# Substitutions in a minibinder against a Pyramidobacter DUF2922 protein

A phenylalanine in a loop of the target, a DUF2922 domain-containing protein from Pyramidobacter, lay against both the first helix of an 85-residue minibinder and the loop that followed it. All structures and binding changes described here were predicted by computation, and none was observed experimentally.

Target sequence: MPKTLAMKFGLASGGKRTISVSDVKDDLNAETVTGCMNAIVGAGAAFDDALTGALKAEVTERTTTVLLDNE

Starting binder sequence: MISLEELIDKFEKANPFPGPDPAVIDAGAAAMVMTQHLLFGSDYPPDVTLDDAFRLDPDRVEEARRLIRERVRRHLAAKAAAASQ

Folding the sequences together gives this model.
């Protein structure tokens, strides 16, 4: 089941930016996501508008139930 | 699992890499490798540092460096072309 992680970061410019990645592992927890976002912020100067803080992370999961399939 | 190239493209699309400073490229490469492992793999604990990535997976960090360096060259060329208009 595909999960999408949306990671919102603060920017040096004062704005915010969301980076979304699809198909993250199923057993992703808050500790691991926090560690990942902090590592990205630690390398935040690698980006044109530097990432200065981890603001929010949301996981979205889409579930499909097949009610009829005559293929 | 997402390839390193696909992951780097995702981050570049959201916020491009600024330029050719080797220390900046190294930090970005380490972050991409850690992101790949933490979000898509199961090999690294969440408290692994960027320095640990250089030591634990140097071949993958070197691949990330190469990929990021190419994106930086492309980004700078695009900026130079835009400045000429």
């Amino acid at each position: 089941m595909p999960k999408t992680l949306a990671m919102k970061f603060g920017l040096a410019s004062g704005g915010k930016r969301t980076i979304s990645v699809s198909d993250v592992k199923d057993d992703l927890n808050a500790e691991t996501v926090t560690g990942c976002m902090n590592a990205i912020v630690g390398a935040g100067a690698a980006f044109d508008d530097a990432l200065t803080g981890a603001l929010k992370a949301e996981v979205t999961e889409r579930t499909t139930t097949v009610l009829l399939d005559n293929e | 699992m997402i390839s390193l190239e696909e992951l780097i493209d995702k981050f570049e699309k959201a916020n491009p890499f600024p330029g050719p400073d080797p220390a900046v490229i190294d930090a970005g490469a380490a972050a991409m490798v850690m992101t790949q492992h933490l979000l898509f793999g199961s090999d690294y604990p969440p408290d692994v540092t960027l320095d640990d990535a250089f030591r634990l997976d140097p071949d993958r960090v070197e691949e990330a460096r190469r990929l990021i360096r190419e994106r930086v060259r492309r980004h700078l060329a695009a900026k130079a072309a835009a400045a000429s208009q």

That residue, target Phe47, was contacted by binder Phe11, Asn15, Phe17 and Pro18. The binder's second helix ran past target Ala43, Ala39 and Cys36, bringing binder Leu39 against target Leu5, Met7 and Leu28. Each round made substitutions in the best design so far and was compared with it.

## The first helix, its loop and the end of the second helix

Round 1 put valine in place of Phe11, histidine in place of Asn15 and glutamate in place of Ser42, and predicted binding was weaker. Binder Phe11 had rested against target Ile19, Ile40 and Phe47, and binder Asn15 had hydrogen-bonded to the target's Asp49 backbone, while Ser42 hardly reached the target. The variant could not be placed reliably, so loss of these contacts was only a plausible cause.

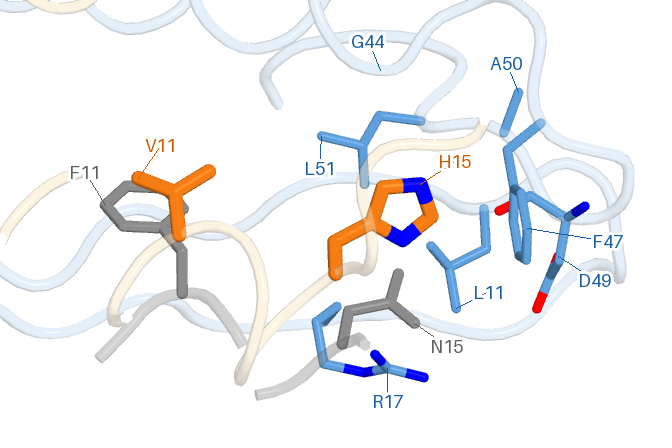
Histidine in place of Asn15 and valine in place of Phe11 near target Phe47 and Asp49, with old side chains gray, new ones orange and target residues blue. Here and below, any dashes link polar atoms that lie close in one sampled model; the discussion ignores those that don't recur across predictions.

In round 2, histidine in place of Pro16 left predicted binding about the same. This loop position exchanged a backbone hydrogen bond with target Asp48 for contact with target Leu51, perhaps an even trade. Proline was retained.

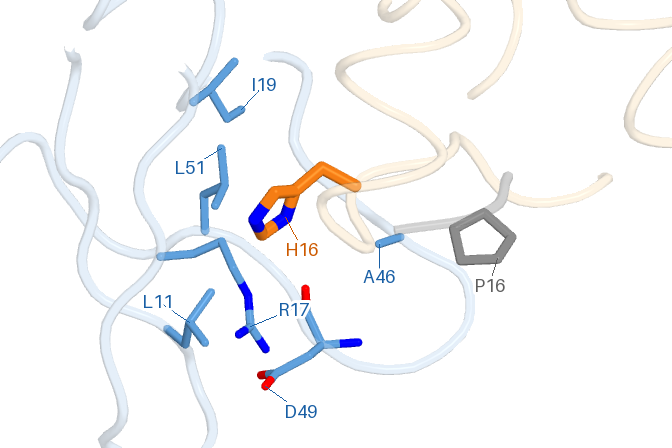
Histidine in place of Pro16 near target Asp49 and Leu51, with the old binder laid onto the new pose.

Leucine in place of Ala14, methionine in place of Phe17 and lysine in place of Leu39 made a far poorer predicted binder in round 3. No dependable structure emerged. A charge in the nonpolar surroundings of binder Leu39 could have been costly, but so could disturbing binder Ala14 against target Ile19, or binder Phe17 against target Ala46 and Phe47.

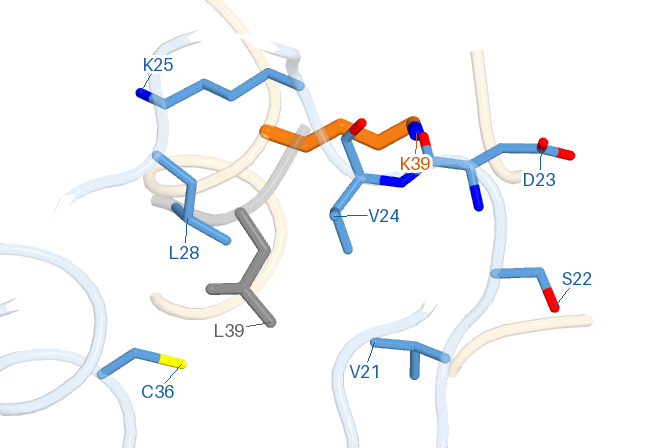
Lysine in place of Leu39 near target Val24, Leu28 and Cys36, with the variant laid onto the earlier pose.

Round 4 combined tyrosine in place of Ala31, isoleucine in place of Leu39 and methionine in place of Phe40, and the modelled interaction became much weaker. The position of the binder was uncertain. Among these second-helix changes, tyrosine may have crowded target Ala39, Ile40 and Ala43, while the others may have spoiled the fit around target Val21, Val24 and Leu28.

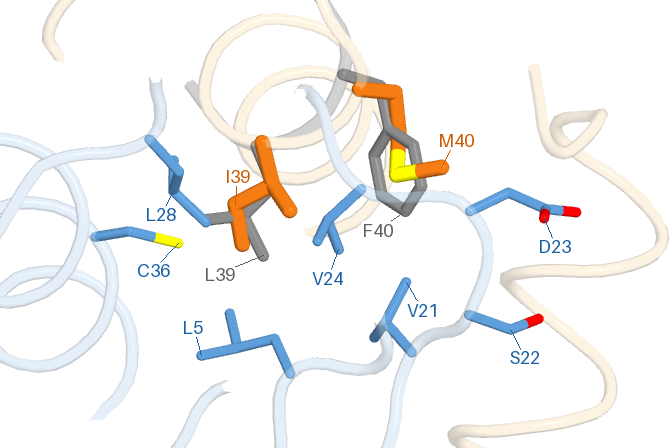
Isoleucine in place of Leu39 and methionine in place of Phe40 near target Leu5, Val21 and Val24.

With glycine in place of Pro18, round 5 gave a far better predicted binder. Proline had lain against target Ala46, Phe47 and Asp48, whereas binder Gly18 and Gly19 both formed backbone hydrogen bonds with target Ala46. Glycine has the amide hydrogen and flexibility that proline lacks, which probably let the two loops pair. Binder Val24 also reached target Ala45 and binder His75 met target Asp48, although binder Leu50 eased away from target Ala43. The substitution was carried forward.

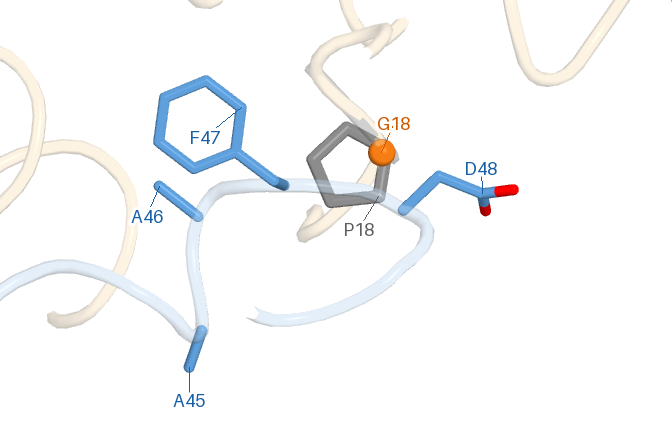
Glycine in place of Pro18 beside target Ala45, Ala46, Phe47 and Asp48.

## The target's helical face and neighbouring strand

Predicted binding weakened in round 6, with leucine in place of Ala31 and isoleucine in place of Leu50. Binder Leu31 engaged target Ile40, Ala43 and Phe47, while position 50, in the binder's third helix, remained peripheral. However, binder Ala27 lost target Ala43 and binder Pro46 lost target Glu31. The added bulk may have propped the helices apart.

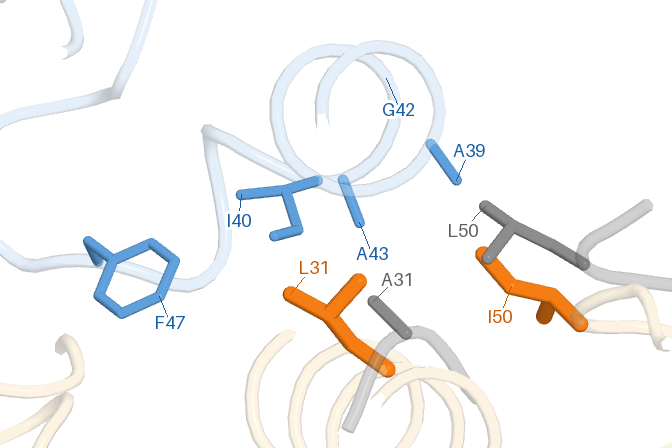
Leucine in place of Ala31 and isoleucine in place of Leu50 near target Ala39, Ile40 and Ala43.

Round 7 introduced leucine in place of Phe11, histidine in place of Pro16 and tyrosine in place of Pro46, and predicted binding was much weaker. The complex was too uncertain to interpret. Histidine had been tolerated earlier, which tentatively pointed to the other changes: binder Phe11 had occupied a hydrophobic patch, and binder Pro46 had touched target Glu31 and Thr32 from a loop.

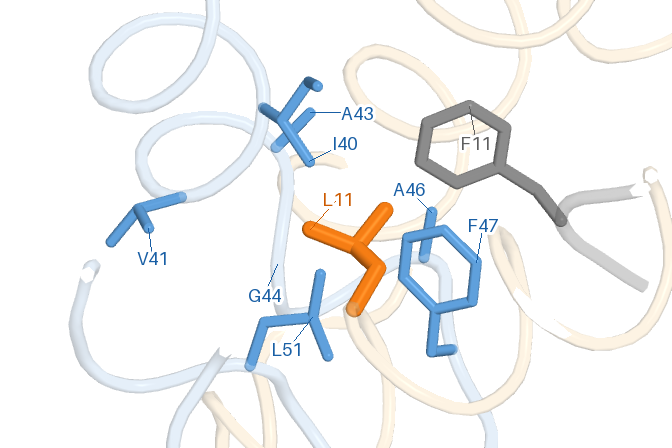
Leucine in place of Phe11 near target Ile40 and Phe47, with the variant laid onto the earlier pose.

Phenylalanine in place of Leu7, methionine in place of Lys10 and lysine in place of Leu50 scarcely changed the modelled interaction in round 8. Both new first-helix residues lay against target Val21, while binder Lys50 only grazed target Glu31. Gains elsewhere, including a hydrogen bond from binder Asn15 to target Arg17, seemed to offset losses such as binder Met34 against target Ala39. None of the substitutions was kept.

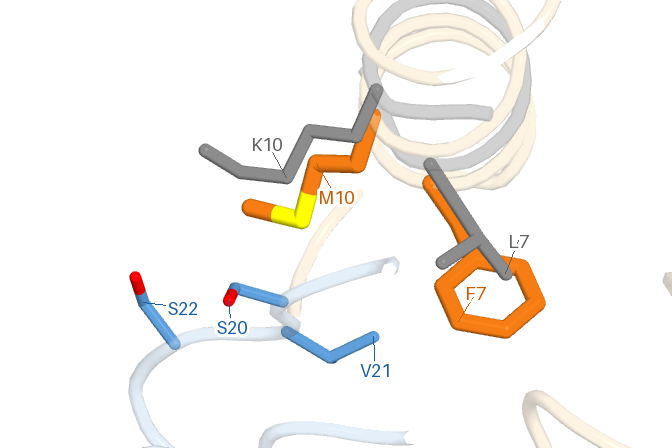
Methionine in place of Lys10 and phenylalanine in place of Leu7 beside target Ser20, Val21 and Ser22.

In round 9, tryptophan in place of Phe11 and tyrosine in place of Lys79 produced a much poorer predicted binder. Tryptophan kept the old contacts and added target Phe9, but binder Lys10 parted from target Val21. In the binder's fourth helix, tyrosine gave up the salt bridge to target Asp48. Either the larger ring or the missing charge could have contributed.

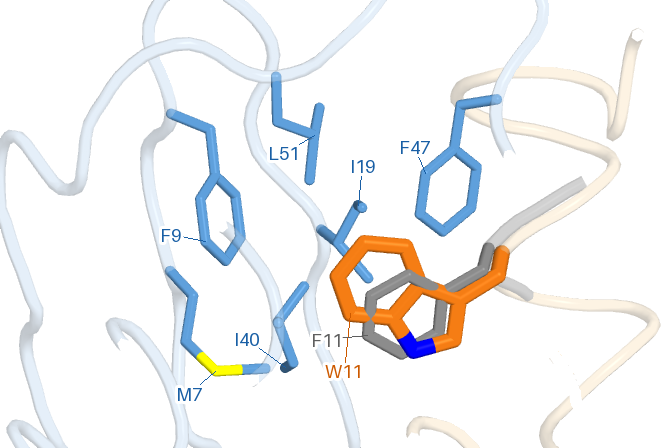
Tryptophan in place of Phe11 among target Phe9, Ile19, Ile40 and Phe47.

Round 10 put glutamine in place of Lys10, asparagine in place of Gly19 and lysine in place of Ala27, and predicted binding was stronger. Glutamine stayed against target Val21 and added a hydrogen bond to the target's Ser22 backbone. Asparagine preserved the pairing with target Ala46 and bonded to the backbone of target Ala45, while lysine touched target Ala43 as alanine had. The new hydrogen bonds were a likely explanation, although no substitution was tested alone. All three were kept.

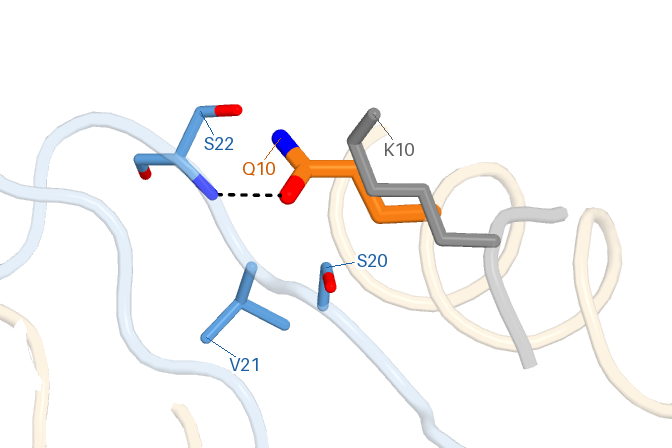
Glutamine in place of Lys10 beside target Ser20, Val21 and Ser22.

Arginine in place of Gln10 and isoleucine in place of Met34 strengthened the modelled interaction in round 11. Arginine, a long side chain rich in hydrogen-bond donors, left target Val21 but bonded to both the backbone and side chain of target Ser22. Isoleucine maintained contact with target Ala39, and binder Asn15 gained a hydrogen bond to target Arg17. The two contributions could not be separated, and both substitutions entered the best design so far.

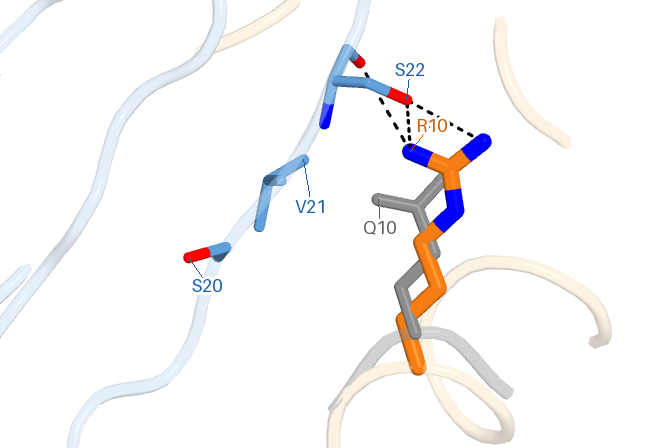
Arginine in place of Gln10 beside target Ser20, Val21 and Ser22.

## The hydrophobic patches and the rim

Round 12, with alanine in place of Gly28 and methionine in place of Phe54, made no appreciable difference to predicted binding. Binder position 28 only brushed target Ala43 and Ala46 in either form, and position 54 had no consistent contact with the target. Neither substitution was adopted.

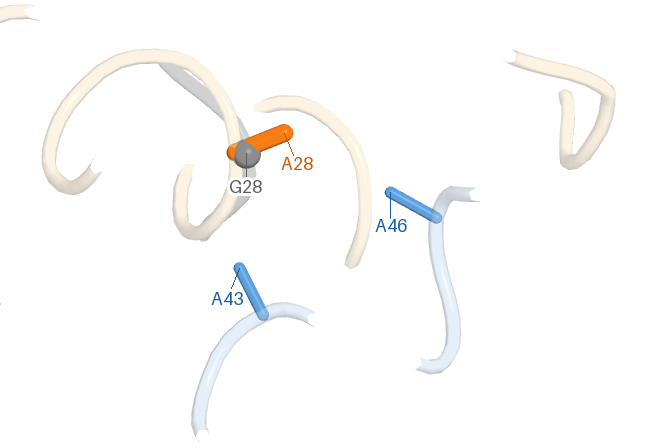
Alanine in place of Gly28 near target Ala43 and Ala46.

With tyrosine in place of Asn15, glutamate in place of Leu39 and arginine in place of Lys79, round 13 yielded a far poorer predicted binder. Tyrosine spread across target Phe9, Leu11, Ile19 and Leu51 but lost the bond to target Asp49, and arginine preserved the salt bridge. Glutamate lost leucine's hold on target Leu5, Leu28 and Cys36, along with the backbone bond to target Lys25. A carboxylate is costly to bury, making it the likeliest cause, although binder Arg10 also lost its bond to the target's Ser22 backbone.

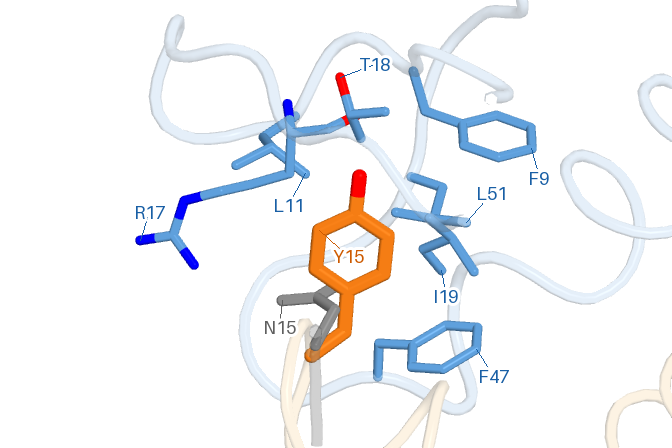
Tyrosine in place of Asn15 among target Phe9, Leu11, Arg17 and Phe47.

Lysine in place of Ala23 left the modelled interaction essentially unchanged in round 14. Neither residue, early in the binder's second helix, made lasting contact with the target, and alanine stayed.

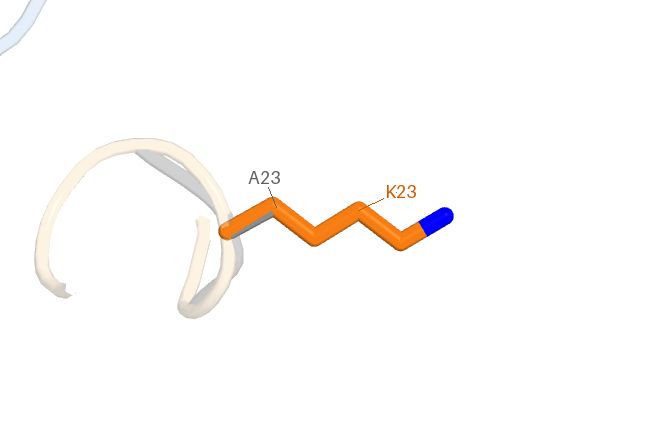
Lysine in place of Ala23, with no target residue close enough to be drawn.

In round 15, isoleucine in place of Phe11 and glutamate in place of Ala14 gave a comparable predicted binder. Isoleucine still met target Ile19 and Phe47 but not Ile40. Glutamate kept the backbone hydrogen bond to target Arg17 while losing target Ile19. An aromatic ring at binder position 11 thus appeared dispensable in this pairing, though the contacts did not explain why the losses cost so little. The pair was not kept.

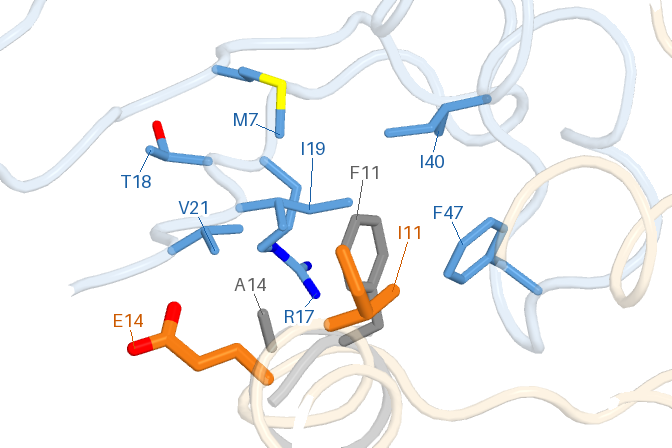
Isoleucine in place of Phe11 and glutamate in place of Ala14 near target Arg17, Ile19 and Phe47.

Round 16 put lysine in place of Asp43, and predicted binding held roughly steady. This loop position did not engage the target with either charge, and the loss of contact between binder Leu39 and target Val21 had no evident cost. Aspartate was retained.

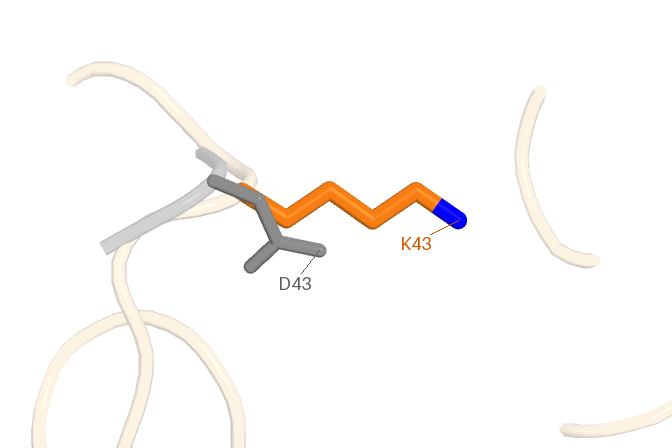
Lysine in place of Asp43, with no target residue near enough to be shown.

Valine in place of Leu38 weakened the modelled interaction in round 17. Like leucine, it touched target Thr32 and Cys36 and bonded through its backbone to target Lys25, so local contacts did not explain the result. Farther away, binder Leu7 lost target Val21 and binder Asn15 lost target Arg17. Valine is shorter and less suited to a helix, and may have shifted how the binder sat.

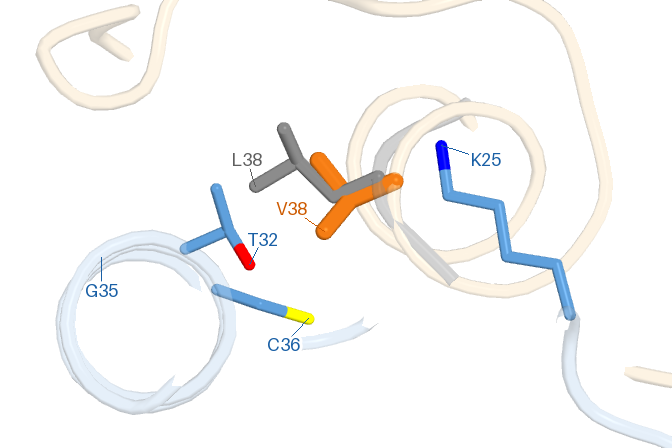
Valine in place of Leu38 near target Lys25, Thr32 and Cys36.

Round 18 paired tryptophan in place of Phe11 with proline in place of Ile34, and predicted binding was far weaker. Tryptophan additionally reached target Met7 and Phe9, but proline lost target Ala39, and binder Leu39 withdrew from target Val21 and Val24. Proline interrupts helical hydrogen bonding and may have distorted the second helix.

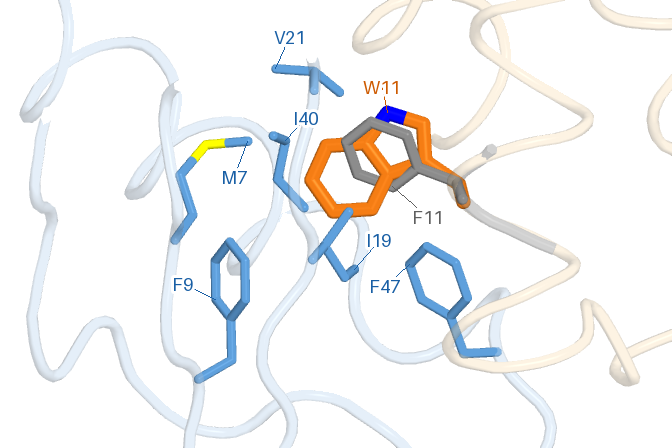
Tryptophan in place of Phe11 among target Met7, Phe9, Ile19 and Phe47.

In round 19, tryptophan in place of Phe11, on its own, made a poorer predicted binder. The ring again added target Met7 and Phe9, while binder Leu7 lost target Val21 and binder Asn15 lost target Arg17, suggesting that its bulk displaced neighbouring residues. The larger declines in rounds 9 and 18 hinted that Tyr79 and Pro34 in the binder had carried costs of their own.

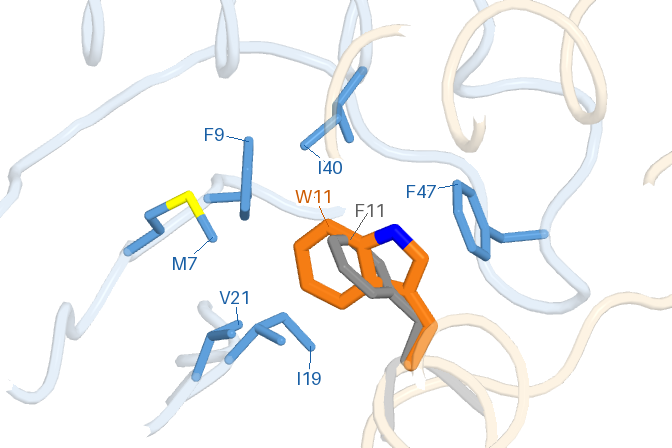
Tryptophan in place of Phe11 near target Met7, Phe9, Val21 and Ile40.

## The interface as a whole

The best design overall came from round 11 and was a far better predicted binder than the start. It carried Arg10, Gly18, Asn19, Lys27 and Ile34, and its interface was modelled with confidence.

Final binder sequence: MISLEELIDRFEKANPFGNPDPAVIDKGAAAMVITQHLLFGSDYPPDVTLDDAFRLDPDRVEEARRLIRERVRRHLAAKAAAASQ

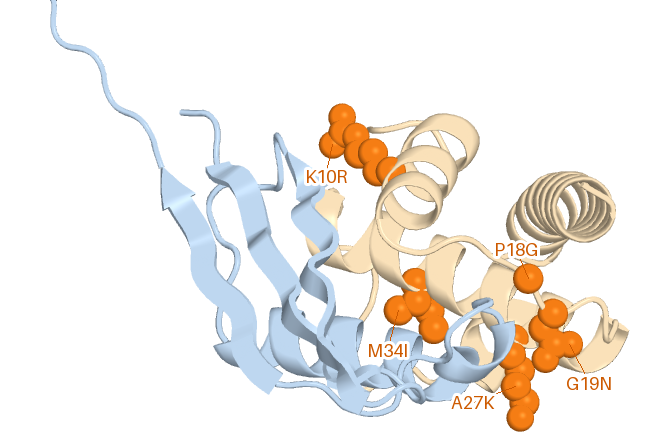
The whole final complex, with the target pale blue, the binder pale orange and side chains that differ from the start as orange spheres.

The predictions most clearly favored a binder loop able to pair with the backbone of target Ala46, and glycine at binder position 18 was the only substitution to give a gain by itself. They also favored combinations that placed hydrogen-bonding side chains at binder positions 10 and 19, facing target Ser22 and Ala45. A positive residue at binder position 79, opposite target Asp48, appeared worth keeping.

For the nonpolar contacts, the predictions favored fit over size: phenylalanine, or possibly isoleucine, at binder position 11, leucine over valine at 38 and, on evidence from combined substitutions only, leucine at 39 and a small residue at 31. The changes tried at binder positions 23, 28, 43 and 54 mattered little. The predictions argued against tryptophan at position 11 and, less directly, against charge at 39, bulk at 31 and proline at 34.